A glutamate in a surface loop stood out at this site on the target, a bacterial PPC domain-containing protein, because it faced both a positive and a negative side chain of the starting design, a helical minibinder of 66 residues.

Target sequence: MKVKFDQNVLFVVMEKGELFSEDLISILSMQEMKNIGIVQTALGMVKNADLGYGVYENNKVKYEREIIKEPLELLGLSGFIVKDEKLPFHFHACLGDKNKKAIGGHLFECEVVTFIEMSILLSDTRVKRVEKAGLLEMDFE

Starting binder: SREEAEERAEELREKRRALLRELLDLVMENPALWGLYKEVVAASKGPNFNREIVEEYARRIREAAQ

The predicted pose of the binder on its target:
């Protein structure tokens, strides 16, 4: 992983063969990391994408998960990196297949095929996660 | 051979990825284990490589998740 910090923006290149989660942990450990990171843009190619769909039932949410082994284009990534250890990572991804069809969901993990180029807006805004219906919802202090 | 050495290195990287993916699933269901997982990630590659930490902390994560 390669990084460049400029004021409140962290530029990231995740490199071939790296796991998305391990690179996010490296970001959390950086001296420049603030209370919250907000993904501005991300693009690249990934494989073994672990995608979840939340099913709400009996005041609980359960993820129906699927790992898609083949390489997919990373078309979009929305998410937050929070220093609070309850749920440090929360991401949804939009991925394009070889037929140019889009698939997506809650991203649990993927492996970098070529690269992921990403920028992250950093803020000292204090946030926390509070449990509601079996999910950790963002709340403000 | 050089080709054999590169193939063996990729096998080790794949084993590391498989381990980290397994442990992440356990940690996502038990956030108290996040600290151990971060140590496994750090100890499993690079200049801070430590096989004993990787094996011990992976064992602790697996046991706590049962």
């Amino acid at each position: 992983m390669k990084v460049k910090f400029d004021q409140n923006v962290l530029f990231v290149v995740m490199e071939k063969g790296e796991l998305f989660s391990e690179d996010l942990i490296s970001i959390l450990s950086m001296q420049e990391m603030k209370n919250i990171g907000i993904v501005q843009t991300a693009l690249g190619m990934v494989k073994n994408a672990d995608l979840g769909y939340g099913v709400y039932e009996n005041n609980k949410v359960k993820y129906e998960r699927e790992i898609i082994k083949e390489p997919l284009e990373l078309l979009g990534l929305s998410g937050f990196i929070v220093k609070d250890e309850k749920l440090p990572f929360h991401f949804h991804a939009c991925l394009g297949d070889k037929n140019k069809k889009a698939i997506g969901g809650h991203l649990f993990e993927c492996e970098v095929v070529t690269f992921i180029e990403m920028s992250i807006l950093l803020s000292d805004t204090r946030v926390k996660r509070v449990e509601k219906a079996g999910l950790l919802e963002m709340d403000f202090e | 051979s050089r080709e054999e050495a590169e193939e063996r290195a990729e096998e080790l990287r794949e084993k590391r990825r498989a381990l980290l993916r397994e442990l992440l699933d356990l940690v996502m269901e038990n956030p108290a284990l996040w600290g151990l997982y971060k140590e496994v990630v750090a100890a499993s590659k690079g200049p801070n490589f430590n096989r004993e930490i990787v094996e011990e902390y992976a064992r602790r994560i697996r046991e706590a998740a049962q």

All structures and changes in binding described here were computed, and none was measured.

That glutamate, target Glu111, lay against the binder's first helix, as did target Leu19, Asn48 and Arg65. The second helix covered target Ile25, Pro88 and Phe89. Each candidate added mutations to the best binder so far, called the reference.

## Candidate 1: Asp25Ser

Binder Asp25, in the first helix, formed a salt bridge with target Arg65 but sat near the negative target Asp50. The binder bearing Asp25Ser was predicted to stick better and became the reference. Serine hydrogen-bonded to Arg65, probably keeping a useful partner while removing the repulsion.

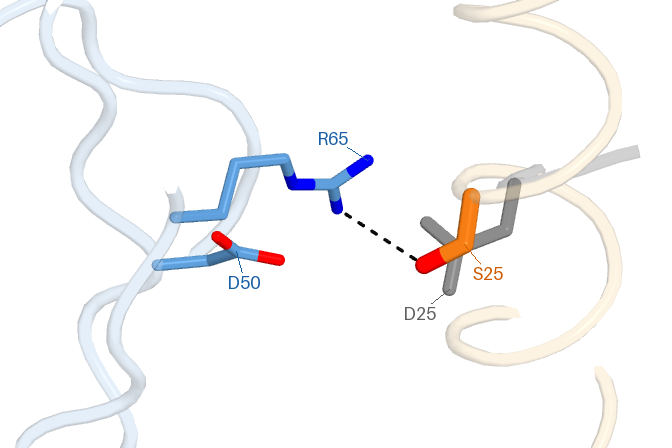
Asp25Ser, with the old side chain in gray, the new one in orange, and target Asp50 and Arg65 in blue. These views use one predicted model apiece and draw its polar contacts as dashes; the text counts only contacts that most of the models share.

## Candidate 2: Glu14Met and Tyr37Asn

Binder Glu14 lay near the like charge of target Glu111, while Tyr37, in the second helix, hydrogen-bonded to target Ser21 and rested on Ile25. I'd call this pair a heavy loser for predicted binding. No reliable bound arrangement emerged. Losing the tyrosine ring may have outweighed any charge relief, but neither mutation was tested alone.

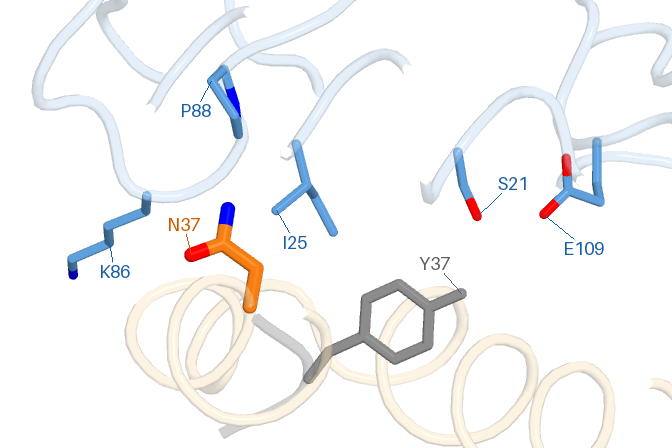
Tyr37Asn, overlaid on the earlier design's pose, with target Ser21 and Ile25.

## Candidate 3: Arg21Pro

Binder Arg21 hydrogen-bonded to the backbone of target Asn48 and lay against Glu109. For the Arg21Pro variant, predicted affinity fell steeply below the reference. The binder could not be placed with confidence. Proline lacks a backbone amide hydrogen and probably disturbed the first helix, besides removing the arginine's reach.

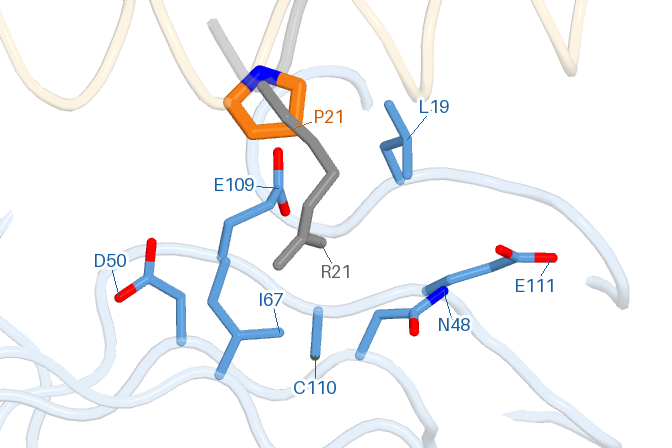
Arg21Pro with target Asn48 and Glu109.

## Candidate 4: Arg17Ala, Glu29Tyr and Lys45Met

Binder Arg17 paired with target Glu111, hydrogen-bonded to the Gly17 backbone and touched Leu19. Binder Glu29 grazed target Arg65, and Lys45, in a binder loop, paired with target Glu22. The direction of predicted binding was sharply downward, and the complex was uncertain. Removing partners for the target's glutamates was a plausible cause, though the blame could not be divided.

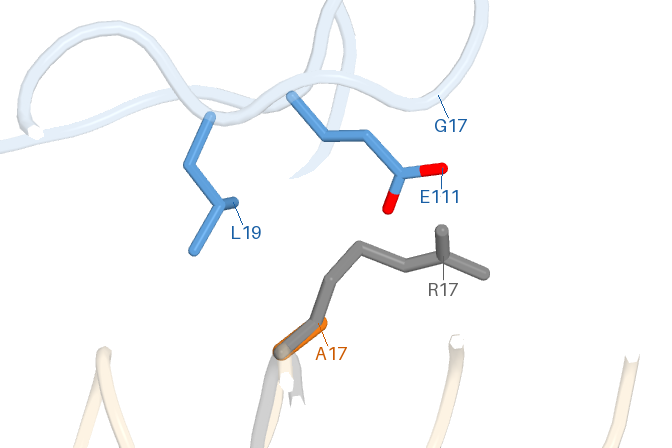
Arg17Ala, overlaid on the earlier design's pose, with target Gly17, Leu19 and Glu111.

## Candidate 5: Arg17Thr

Here binder Arg17, the partner of target Gly17, Leu19 and Glu111, changed alone. Relative to the reference, Arg17Thr was expected to bind far worse. No dependable placement was found. Threonine is short, uncharged and less suited to helices, so it probably could not replace an arginine that joined charge pairing, hydrogen bonding and packing.

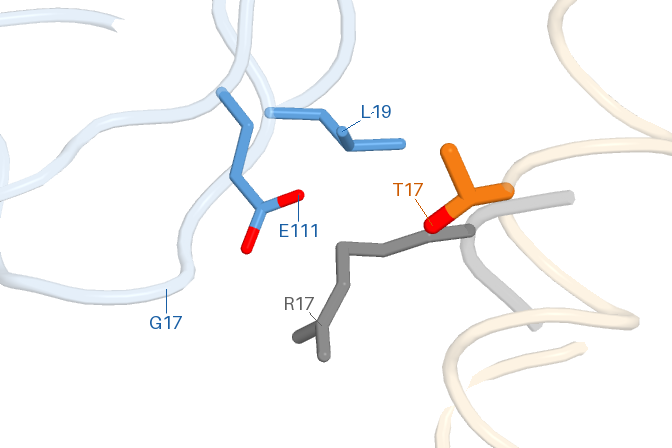
Arg17Thr with target Gly17, Leu19 and Glu111.

## Candidate 6: Val41Trp

Binder Val41, in the second helix, nestled against target Glu22 and Ile25. The binder bearing Val41Trp was predicted to stick far worse than the reference. Its position on the target was unresolved, but the large indole probably did not fit a space suited to valine.

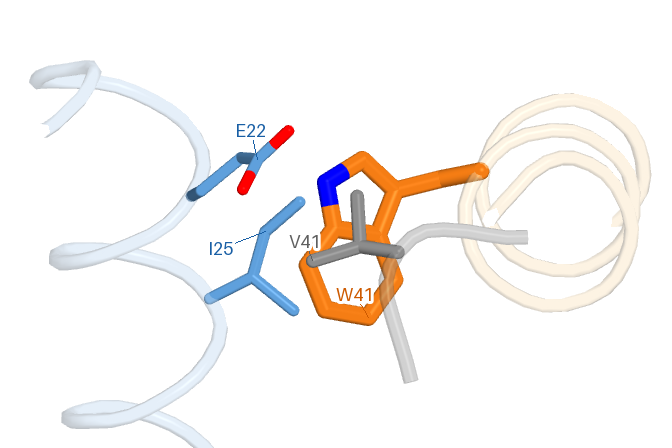
Val41Trp with target Glu22 and Ile25.

## Candidate 7: Trp34Tyr and Lys38Met

In the binder's second helix, Trp34 covered target Ile25 and the stretch from Lys86 to Phe89, while Lys38 also met Ile25. I'd call the pair a loser for modelled binding. Met38 still touched Ile25, whereas Tyr34 kept only target Leu87, Pro88 and Phe89. Reduced coverage, or a hydroxyl in a greasy patch, may have hurt, although methionine could have contributed.

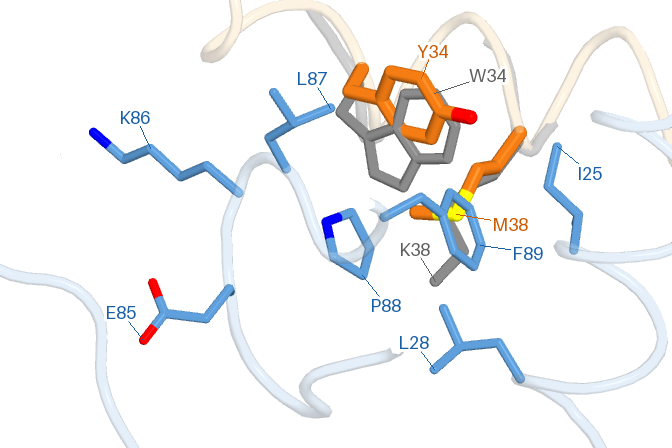
Trp34Tyr and Lys38Met with target Ile25, Leu87, Pro88 and Phe89.

## Candidate 8: Trp34Phe

Binder Trp34, on that same largely nonpolar patch, was next replaced alone. For the Trp34Phe variant, predicted affinity rose, making it the reference. Phenylalanine gave up target Lys86 but held Ile25, Leu87, Pro88 and Phe89. A compact ring without polar atoms apparently matched this surface better.

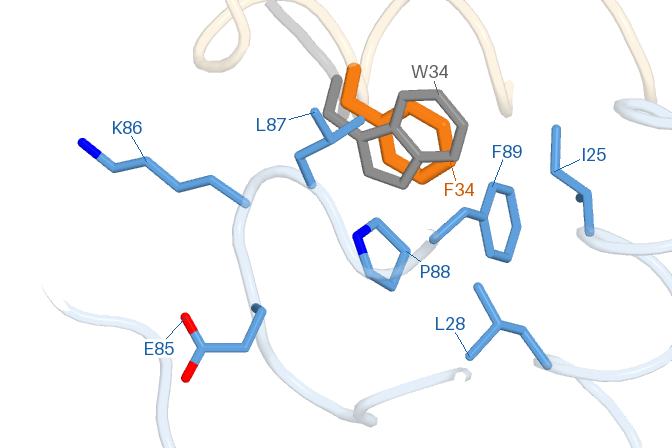
Trp34Phe with target Ile25, Leu87, Pro88 and Phe89.

## Candidate 9: Arg21Met, Leu24Ile and Pro31Trp

Binder Arg21 bonded to the target Asn48 backbone, while binder Leu24 and Pro31 touched target Glu109 and Leu87, respectively. Taken together, the mutations sent predicted binding steeply downward. Met21 met target Leu19, Asn48 and Glu109, Ile24 added target Ser21, and Trp31 added target Lys86. Binder Ser25 and Glu29 also gained bonds to target Arg65. These gains did not explain the result; the lost hydrogen bond to Asn48 was one possible cause.

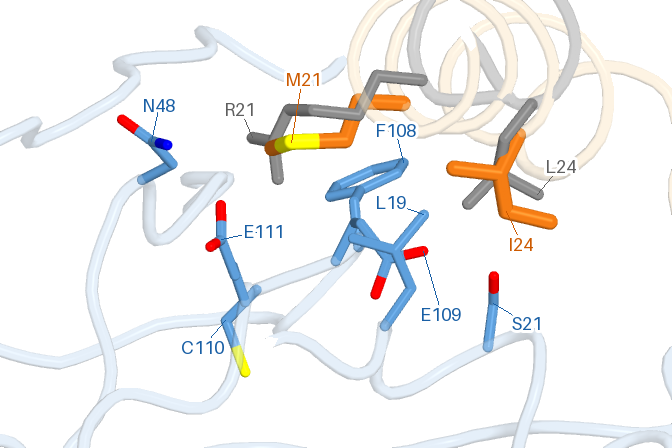
Arg21Met and Leu24Ile with target Leu19, Ser21, Asn48 and Glu109.

## Candidate 10: Arg16Tyr and Arg17His

Binder Arg16 and Arg17 formed salt bridges with target Glu22 and Glu111, respectively. Relative to the reference, the double mutant was expected to bind much worse. It yielded no trustworthy complex. Neither replacement normally carries much positive charge, which again suggested that these glutamates needed basic partners.

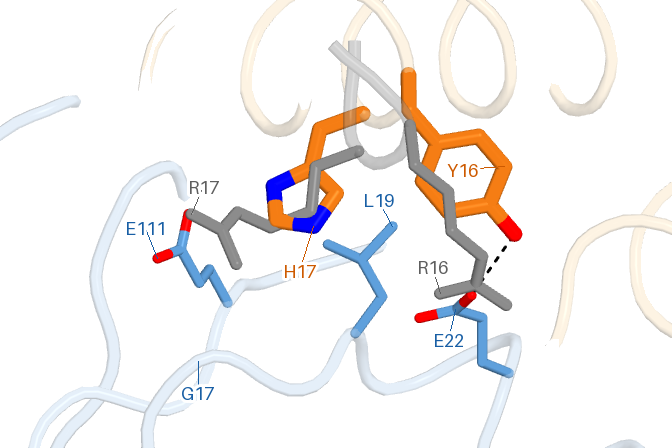
Arg16Tyr and Arg17His with target Gly17, Leu19, Glu22 and Glu111.

## Candidate 11: Leu24Phe and Ala32Asp

Binder Leu24, in the first helix, touched target Glu109, while Ala32, in the second, had no lasting partner. The binder bearing both mutations was predicted to stick better and became the reference. Phe24 added target Ser21, Leu87 and Phe108, and Asp32 formed a salt bridge with target Lys86. Elsewhere, binder Arg21 paired with target Glu111, binder Glu29 with target Arg65, and binder Phe34 reached target Leu28. The larger ring plausibly filled spare room, though this candidate did not separate the mutations.

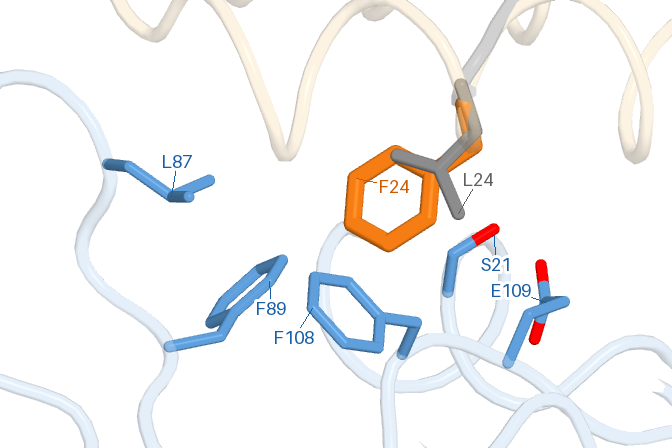
Leu24Phe with target Ser21, Leu87, Phe108 and Glu109.

## Candidate 12: Pro31Gly

Binder Pro31, early in the second helix, leaned on target Leu87. I'd call Pro31Gly a loser for predicted binding. Glycine only brushed target Lys86 and Leu87, binder Phe24 lost Leu87, and binder Lys45 lost target Glu22. Proline probably supplied both packing surface and local rigidity.

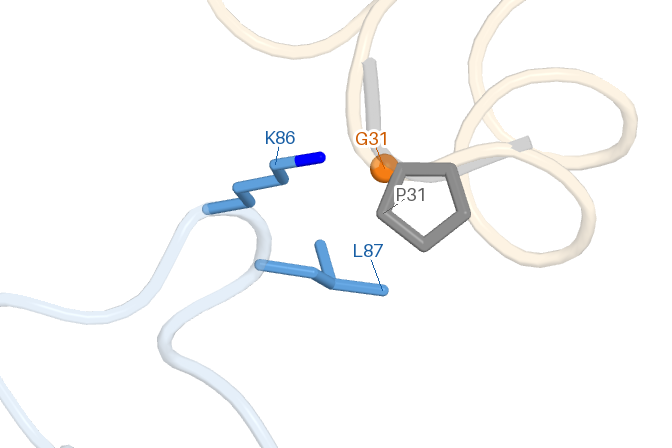
Pro31Gly with target Lys86 and Leu87.

## Candidate 13: Arg21Tyr, Leu26His and Met28Ser

Binder Arg21 now touched target Asn48 and paired with Glu111. Binder Leu26 had no consistent contact, and Met28 lay on target Leu87 and Phe108. For this variant, computed affinity rose, and it became the reference.

Tyr21 hydrogen-bonded to the target Asn48 backbone and spread over Leu19, Ile67 and Glu109. Ser28 kept target Phe108 and hydrogen-bonded to Arg65, a bond that binder Ser25 lost. His26 stayed unengaged, and binder Lys45 lost its salt bridge. Tyrosine's blend of packing and hydrogen bonding offered a plausible explanation, but its share was not isolated.

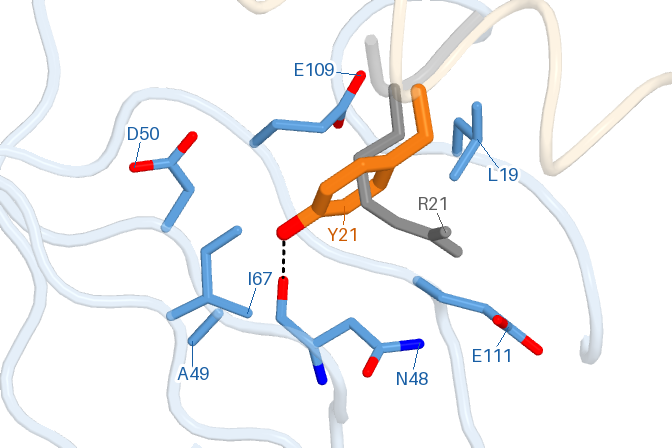
Arg21Tyr with target Leu19, Asn48, Ile67 and Glu109.

## Candidate 14: Phe34Ile

Binder Phe34 contacted target Ile25, Leu28, Leu87, Pro88 and Phe89. With Phe34Ile, the direction of predicted binding was downward. Isoleucine merely skimmed target Lys86, Pro88 and Phe89, and binder Phe24 and Val41 also lost packing. Hydrophobicity alone seemed insufficient without the ring's reach.

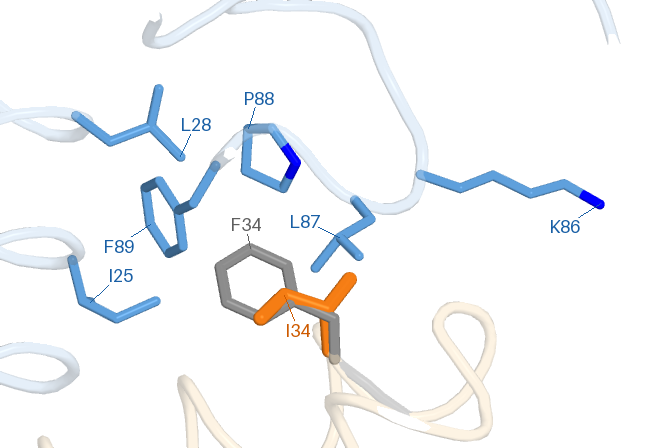
Phe34Ile with target Ile25, Leu28, Leu87, Pro88 and Phe89.

## Candidate 15: Phe24Tyr

Binder Phe24 sat against target Ser21, Leu87 and Phe108. Phe24Tyr was expected to bind about as well as the reference, which was kept. Tyrosine preserved those contacts and added target Glu109, suggesting that the ring did the work and the hydroxyl was tolerated.

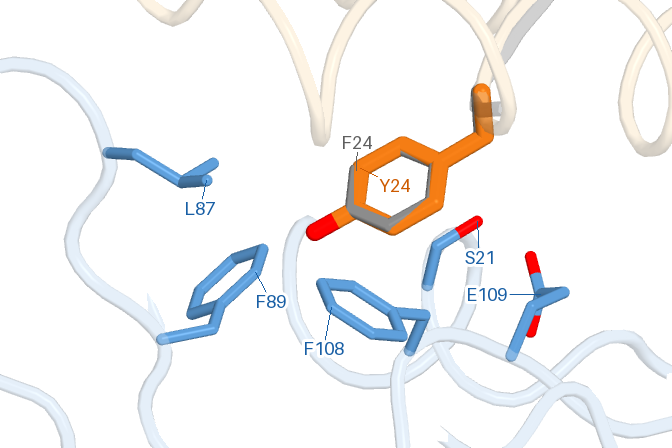
Phe24Tyr with target Ser21, Leu87, Phe108 and Glu109.

## Candidate 16: Asp32Ala

Binder Asp32 formed a salt bridge with target Lys86. The binder bearing Asp32Ala was predicted to stick about as well as the reference, so aspartate stayed. Alanine made no lasting contact. The bridge evidently added little, perhaps because water competed for both charges, which pointed to Leu24Phe as the likelier source of the gain in candidate 11.

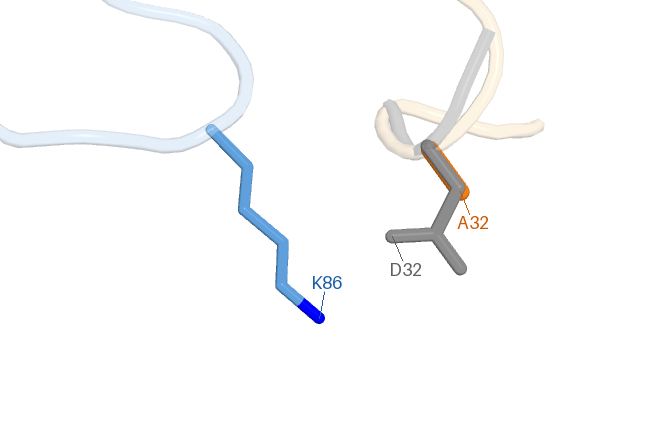
Asp32Ala with target Lys86.

## Candidate 17: Val27Trp

Binder Val27, in the first helix, made only glancing contact with target Leu87. I'd call Val27Trp a loser for computed binding. Tryptophan hydrogen-bonded to the target Lys86 backbone and covered Leu87, Pro88 and Phe89. However, binder Phe24 lost Leu87, binder Arg17 lost packing against target Gly17, and binder Tyr21 traded target Ile67 for Cys110 and Glu111. The added bulk probably displaced better contacts.

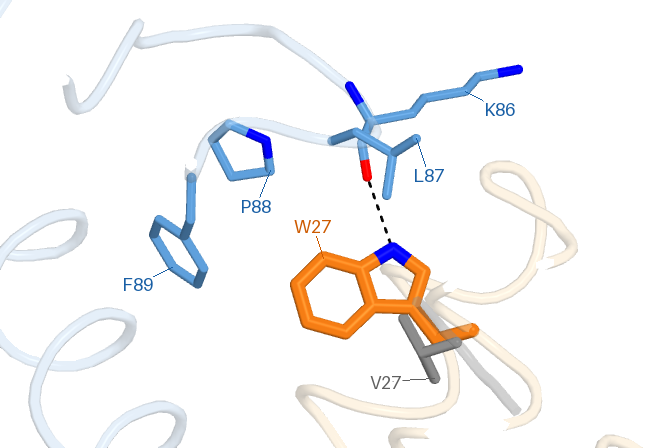
Val27Trp with target Lys86, Leu87, Pro88 and Phe89.

## What the predictions favored

The best design was candidate 13, predicted to bind far better than the start, with a confidently modelled interface. It carried Arg21Tyr, Leu24Phe, Asp25Ser, Leu26His, Met28Ser, Ala32Asp and Trp34Phe.

Final binder: SREEAEERAEELREKRRALLYELFSHVSENPDLFGLYKEVVAASKGPNFNREIVEEYARRIREAAQ

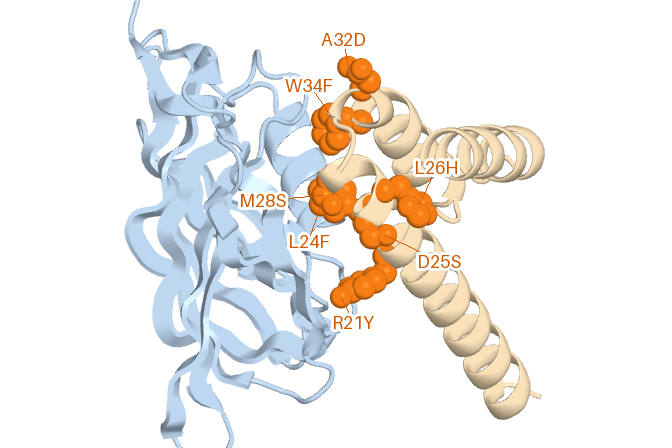
The final complex, with the target in pale blue, the binder in pale orange and its mutated side chains as orange spheres.

The predictions favored aromatic packing on the target's nonpolar patches: phenylalanine at binder position 34, and phenylalanine or tyrosine at 24. They also favored binder Arg17 against target Glu111 and a neutral serine at binder position 25, near target Asp50. Support for binder Tyr21, Ser28, Tyr37 and Arg16 came only from combined mutations, and the charge at 32 appeared optional.

Within the binder, the predictions argued against replacing Arg17, placing proline at 21, glycine at 31 or isoleucine at 34, and forcing tryptophan into the valine sites at 27 and 41.